The target is a bacterial carrier domain-containing protein.

Target sequence: MQDRIRAVMAQIFNVEAGSITADSSPETIERWDSLRHMQLVLAMEEEFGITFSDDDIPELLSLRAIEESIGQLAP

Starting minibinder: SIFEGYEPGEKVSKREALRIRRAAAKLFLEILEELEENGVDERIKENVFKEFLKWYSKVNKAIKKSPDGKVPISELKNITEKYSSRIAEILRQ

The two are predicted to dock like this:
């Protein structure tokens, strides 16, 4: 799961997957802006076959937070 | 068109509605990427993104509120056309 999350993040943010840590966030990844955040959300929904709630989307601000949310939503 | 192949009075499942939403969202975000690549003024790009977020909120609410788990395709289409028109107007100015 985590390697797939990193791969999607690396693609959206144009960074190396190996540079992404559990605490990587918009404060540590320069390309992580509002546009890429929405691209990331849609890419994760497609990759894992899930739907994030509107309330959760603003809080998906780290690899750890994303992994926790996907883990609760994925079958 | 994303809405091609649907009858005007047709209702779709929440799963199908979410698929349509995702496809439409990708198209809106592609517009924003093209604006960025073409060096369009940041204020114009920001105004378009705000309309995208309004559209995203409205369409998610329509999907969430649907009784019996069915979403009228006309509602999804009307919301999407409204915000597409608002974006087109921003880009004409």
């Amino acid at each position: 799961m985590q390697d797939r999350i990193r791969a999607v993040m690396a693609q959206i943010f144009n960074v190396e997957a190996g540079s992404i840590t559990a605490d990587s966030s918009p404060e540590t990844i320069e390309r992580w802006d509002s546009l890429r955040h929405m691209q990331l959300v849609l890419a994760m929904e497609e990759e894992f076959g899930i739907t994030f709630s509107d309330d959760d989307i603003p809080e998906l601000l780290s690899l750890r937070a994303i992994e926790e949310s996907i883990g609760q939503l994925a079958p | 068109s994303i809405f091609e192949g649907y009858e005007p009075g047709e209702k779709v499942s929440k799963r199908e509605a979410l698929r349509i939403r995702r496809a439409a969202a990708k198209l809106f975000l592609e517009i924003l990427e093209e604006l960025e690549e073409n060096g369009v003024d940041e204020r114009i790009k920001e105004n378009v993104f705000k309309e995208f977020l309004k559209w995203y909120s409205k369409v998610n609410k329509a999907i969430k509120k649907s009784p019996d788990g069915k979403v009228p395709i006309s509602e999804l289409k009307n919301i999407t056309e409204k915000y597409s028109s608002r974006i087109a107007e921003i880009l004409r100015q």

All structures and binding effects described here were computed, and none was measured experimentally.

## K26R and L29A

The first mutant, K26R with L29A, was predicted to weaken binding greatly. In the binder's first helix, Lys26 had formed a salt bridge with target Glu46, while Leu29 lay against target Leu35, Met38, Gln39 and Leu42. The mutant could not be placed reliably. Arginine preserves the charge, so lost hydrophobic bulk seemed the likelier cause, though neither substitution was isolated.

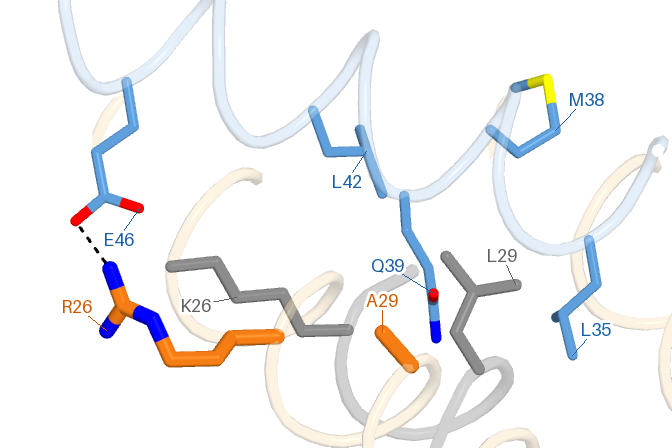
L29A and K26R near target Leu35, Met38, Gln39, Leu42 and Glu46, with old side chains gray, new ones orange and target residues blue. The close-ups each come from a single predicted structure, whose polar contacts are dashed; some don't hold up in repeat predictions, and the text doesn't count them.

## E33K and L53A

Pairing E33K with L53A brought a large predicted loss. Binder Glu33 had hydrogen-bonded to target Gln39, which lysine only grazed. In the second helix, alanine lost Leu53's contact with target Met38. Either loss could have mattered, and a new salt bridge from binder Lys64 to target Asp54 did not compensate.

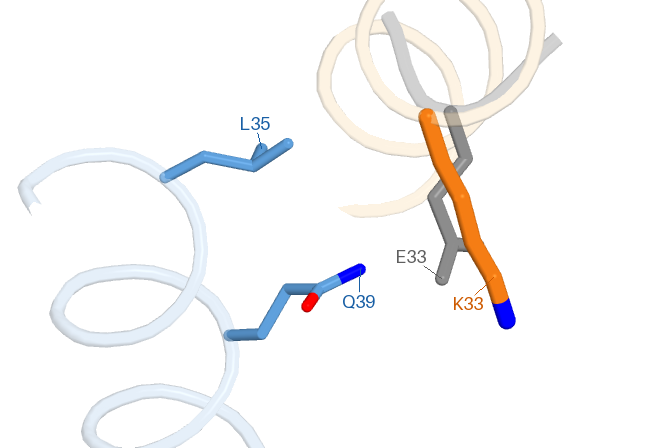
E33K beside target Leu35 and Gln39.

## R22L and F52I

The R22L, F52I mutant ranked far lower than the starting design. Binder position 22 traded a salt bridge with target Glu45 for packing against Leu42 and Glu46, and isoleucine lost Phe52's hold on target Met38. Binder Tyr56 gained contacts with target Leu42 and Glu45, while binder Asn60 stopped packing against target Asp54. No single cause could be identified.

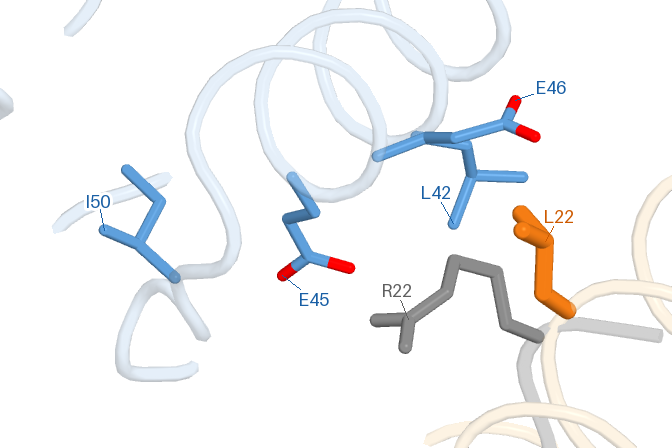
R22L with target Leu42, Glu45, Glu46 and Ile50.

## R22I and K26R

With R22I and K26R, predicted binding was essentially unchanged. Binder Arg26 kept the bridge to target Glu46, but Ile22 only brushed the target, and packing loosened at binder Phe49 and Asn60. The bridge from position 22 to target Glu45 thus appeared dispensable here, perhaps because binder Arg21 also paired with that glutamate.

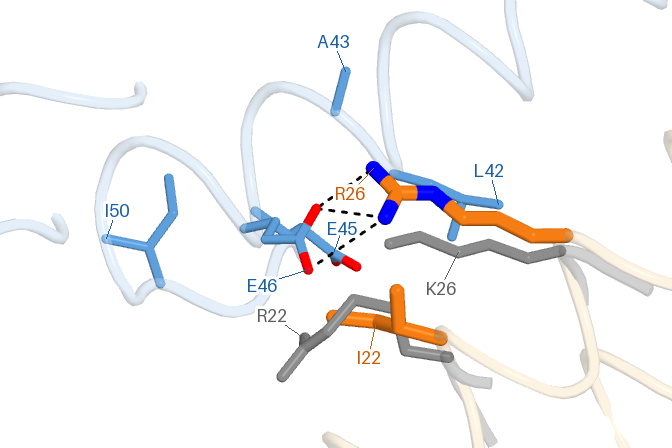
R22I and K26R facing target Leu42, Ala43, Glu45, Glu46 and Ile50.

## S57Y

S57Y made no appreciable difference to predicted binding. Ser57, in the binder's second helix, had no persistent partner, whereas tyrosine reached target Asp54. The extra contact brought no evident benefit, and the starting sequence remained the working design.

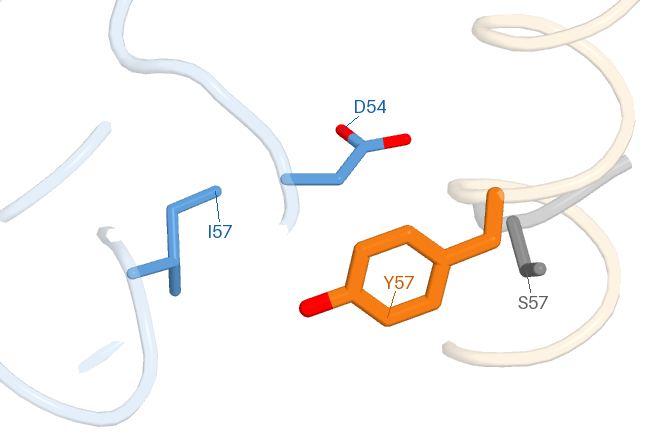
S57Y near target Asp54 and Ile57.

## Y56F and K64R

Together, Y56F and K64R were predicted to strengthen binding, and this mutant became the working design. Binder Phe56 kept the tyrosine's contacts with target Met38 and Ile57, while Arg64 formed a salt bridge with target Asp54 that lysine had not maintained. Shedding a hydroxyl beside hydrophobic residues could have helped, as could the ion pair; their contributions were not separated.

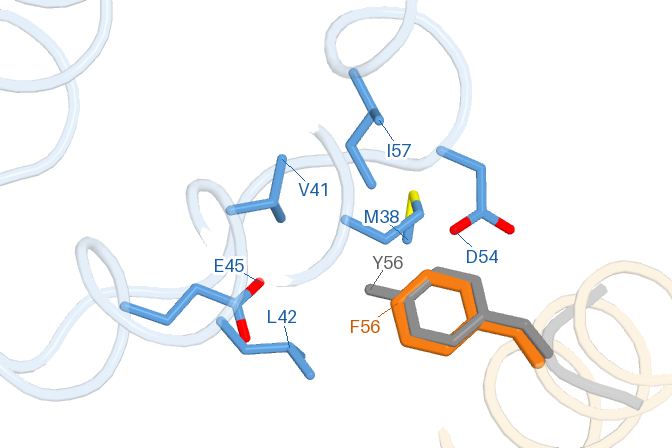
Y56F among target Met38, Val41, Leu42, Glu45, Asp54 and Ile57.

## E36G

Predicted binding was reduced by E36G. Binder Glu36 had bridged to target Arg36 while sitting near the like-charged target Asp33, and glycine engaged neither. The attraction may have outweighed the repulsion, or glycine may have destabilized the first helix.

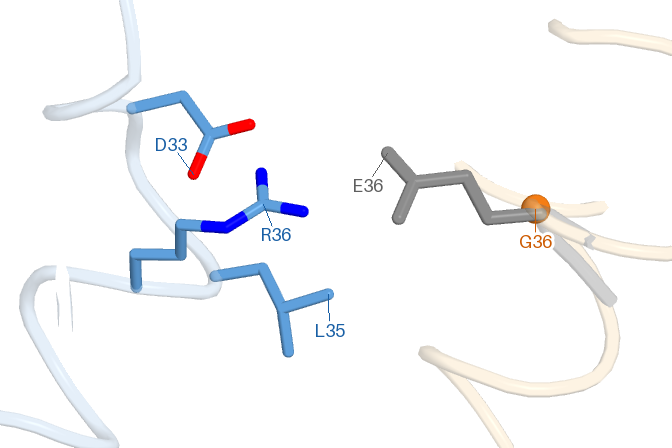
E36G alongside target Asp33, Leu35 and Arg36.

## L18K

L18K alone caused a large predicted loss. Both leucine and lysine at this first-helix position rested against Thr51 in a target loop, so the contacts did not explain the drop. One possibility is that the site poorly accommodates a charged side chain.

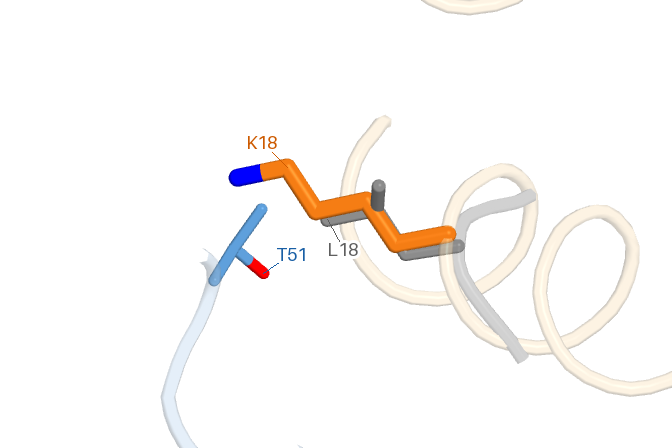
L18K next to target Thr51.

## K26R

By itself, K26R ranked level with the working design and was not kept. The salt bridge to target Glu46 survived. Elsewhere, binder Glu33 gained a bridge to target Arg36, and binder Arg22 lost its packing against target Leu42. The two basic residues looked interchangeable, pointing further toward L29A in the first mutant's loss.

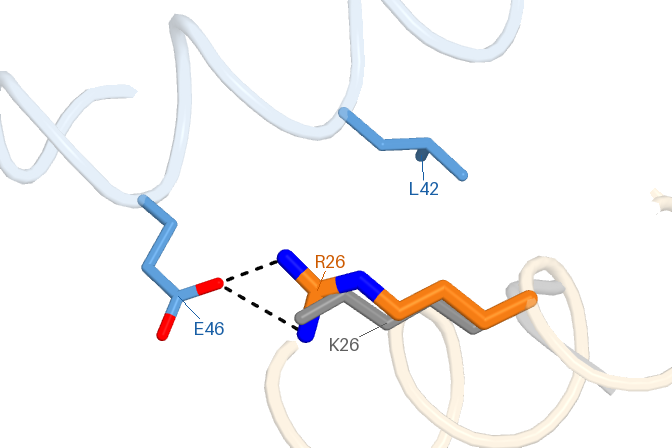
K26R with target Leu42 and Glu46.

## E33D and R64H

The mutant carrying E33D and R64H ranked lower. Binder Asp33 retained the hydrogen bond to target Gln39 and added a bridge to target Arg36. However, the shorter, mostly neutral His64 lost the bridge to target Asp54, and binder Arg22 slipped off target Leu42. Histidine was the more plausible culprit, though it was not tested alone.

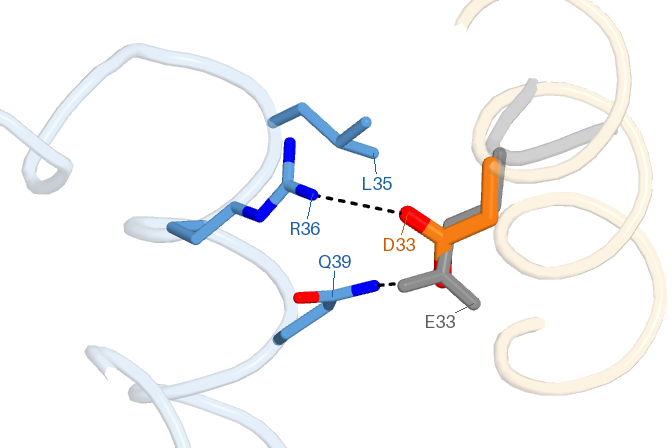
E33D near target Leu35, Arg36 and Gln39.

## L18K and N60K

Combining L18K with N60K sharply reduced predicted binding. Binder Lys18 scarcely reached target Thr51. Lys60 still lay against target Asp54 but lost the asparagine's hydrogen bond and formed no salt bridge. Since L18K had already produced a large drop alone, the effect of N60K remained unclear.

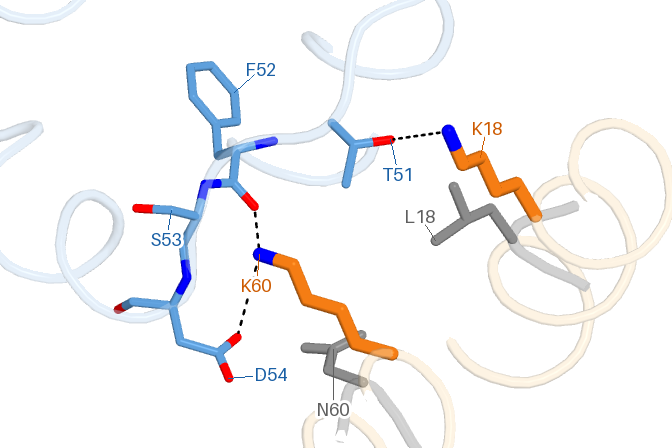
N60K and L18K with target Thr51, Phe52, Ser53 and Asp54.

## S57Y with Phe56 and Arg64

Introduced into the working design, S57Y gave a predicted gain and was carried forward. Binder Ser57 had only skimmed target Asp54, and the tyrosine settled against it. The same contact had been neutral earlier, so it could not fully explain the gain. The benefit may have depended on nearby binder Phe56 or Arg64.

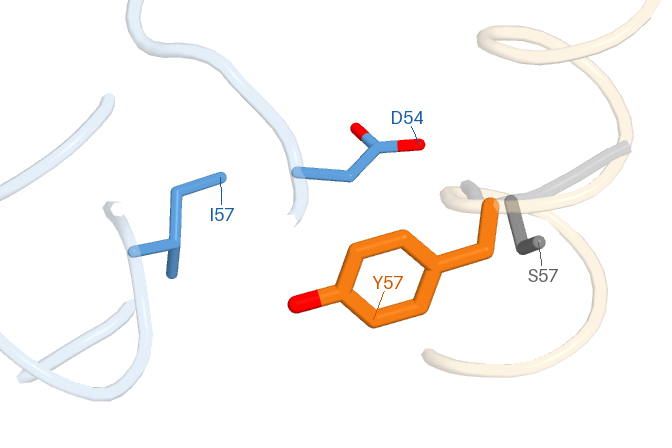
S57Y beside target Asp54 and Ile57.

## R22H and L29W

R22H with L29W ranked far lower. No dependable binding arrangement emerged to replace binder Arg22's bridge to target Glu45 or Leu29's contacts with target Leu35, Met38 and Gln39. Position 22 had tolerated isoleucine, so crowding by tryptophan was a reasonable but unconfirmed explanation.

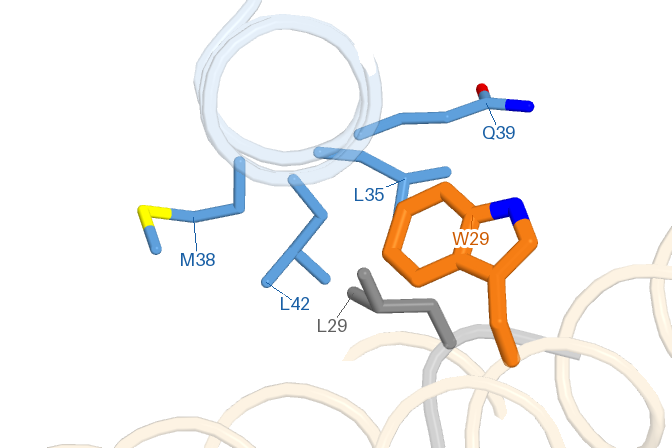
L29W against target Leu35, Met38, Gln39 and Leu42.

## L18F and A25K

A large predicted loss followed L18F and A25K. Binder Leu18 had touched target Thr51, and the small Ala25 had nestled against target Leu42. The mutant's placement was too uncertain to read new contacts, but a long, charged lysine could fit poorly against that leucine.

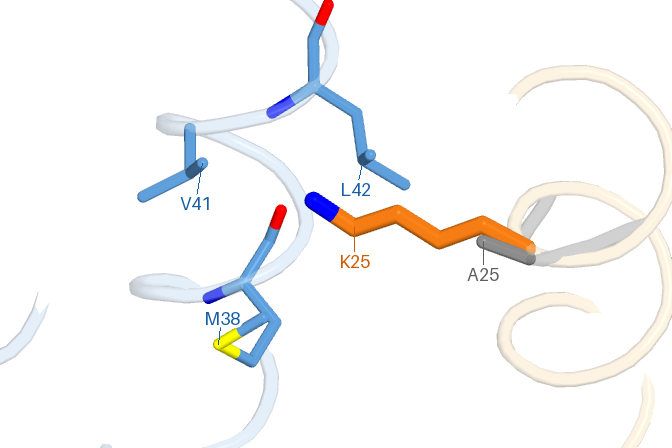
A25K near target Met38, Val41 and Leu42, with the mutant overlaid on the earlier design's pose.

## L18F and K26W

Predicted binding improved with L18F and K26W, and both entered the working design. Binder Phe18 preserved the contact with target Thr51. Trp26 gave up the salt bridge but hydrogen-bonded to target Glu46 and spread across Gln39, Leu42, Ala43 and Glu46. Binder Arg22 and Arg64 also gained hydrogen bonds, to target Thr51 and the target Phe52 backbone respectively.

The broad indole surface may have helped, although neither substitution was isolated. Phenylalanine was evidently tolerated at position 18, implicating A25K in the preceding loss.

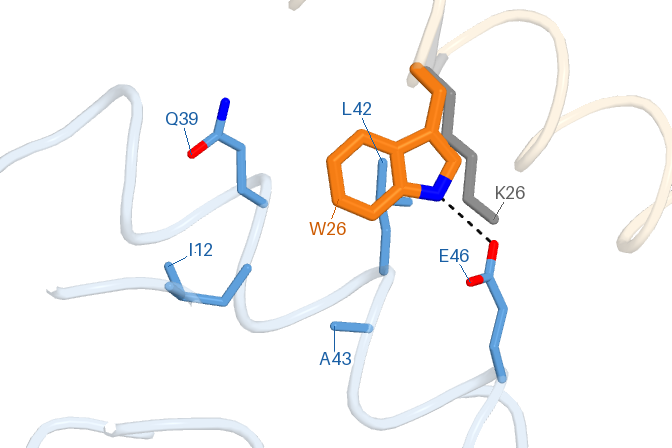
K26W among target Ile12, Gln39, Leu42, Ala43 and Glu46.

## L32A and F49V

L32A and F49V left predicted binding about the same and were not adopted. Binder Ala32 still met target Leu35. Val49 made only glancing contact with target Ser34 and Leu35, losing the phenylalanine's reach to Met38. Bulk at these positions seemed less important than the contacts implied.

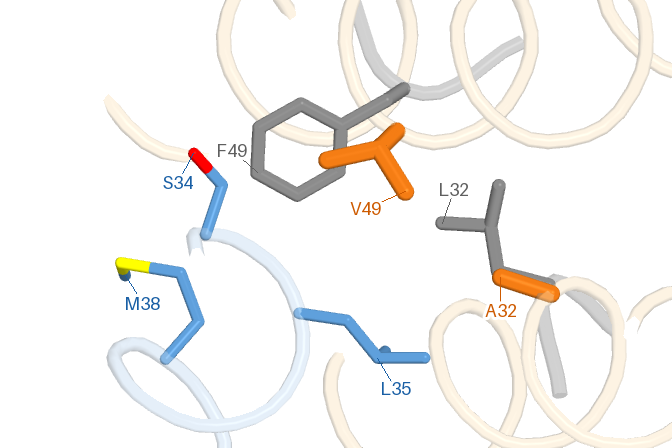
F49V and L32A near target Ser34, Leu35 and Met38.

## What the target wants from a binder

The best design carried L18F, K26W, Y56F, S57Y and K64R. It ranked far higher than the start, with a confidently predicted interface.

Final sequence: SIFEGYEPGEKVSKREAFRIRRAAAWLFLEILEELEENGVDERIKENVFKEFLKWFYKVNKAIRKSPDGKVPISELKNITEKYSSRIAEILRQ

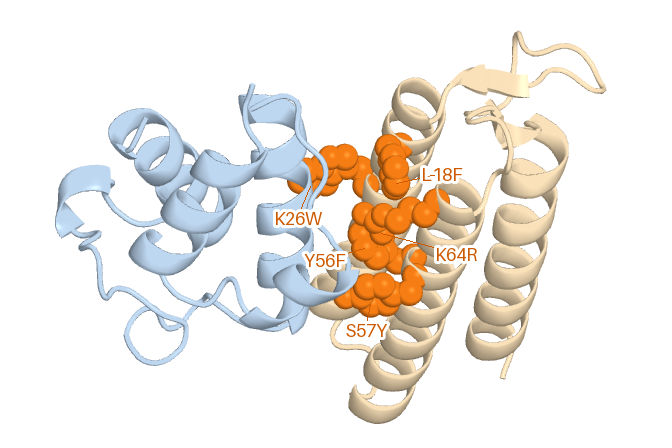
The final complex, with the target pale blue, the binder pale orange and side chains differing from the start as orange spheres.

The predictions favored hydrophobic coverage of the target helix bearing Leu35, Met38 and Leu42. On the binder, that meant a small Ala25, a medium-sized Leu29, a broad Trp26, and Phe52, Leu53 and Phe56 around target Met38. Leucine or phenylalanine suited position 18, against target Thr51.

Around that core, the favored design paired binder Arg21 and Arg22 with target Glu45, and binder Glu33 and Glu36 with target Arg36. Binder Tyr57, Asn60 and Arg64 converged on target Asp54. Binder positions 22, 32 and 49 allowed some latitude.

The clearest substitutions to avoid, by these predictions, were L18K and E36G. Paired substitutions also cautioned, less conclusively, against resizing binder Leu29, putting lysine at 25 or 33, trimming 52 or 53, and giving up Arg64.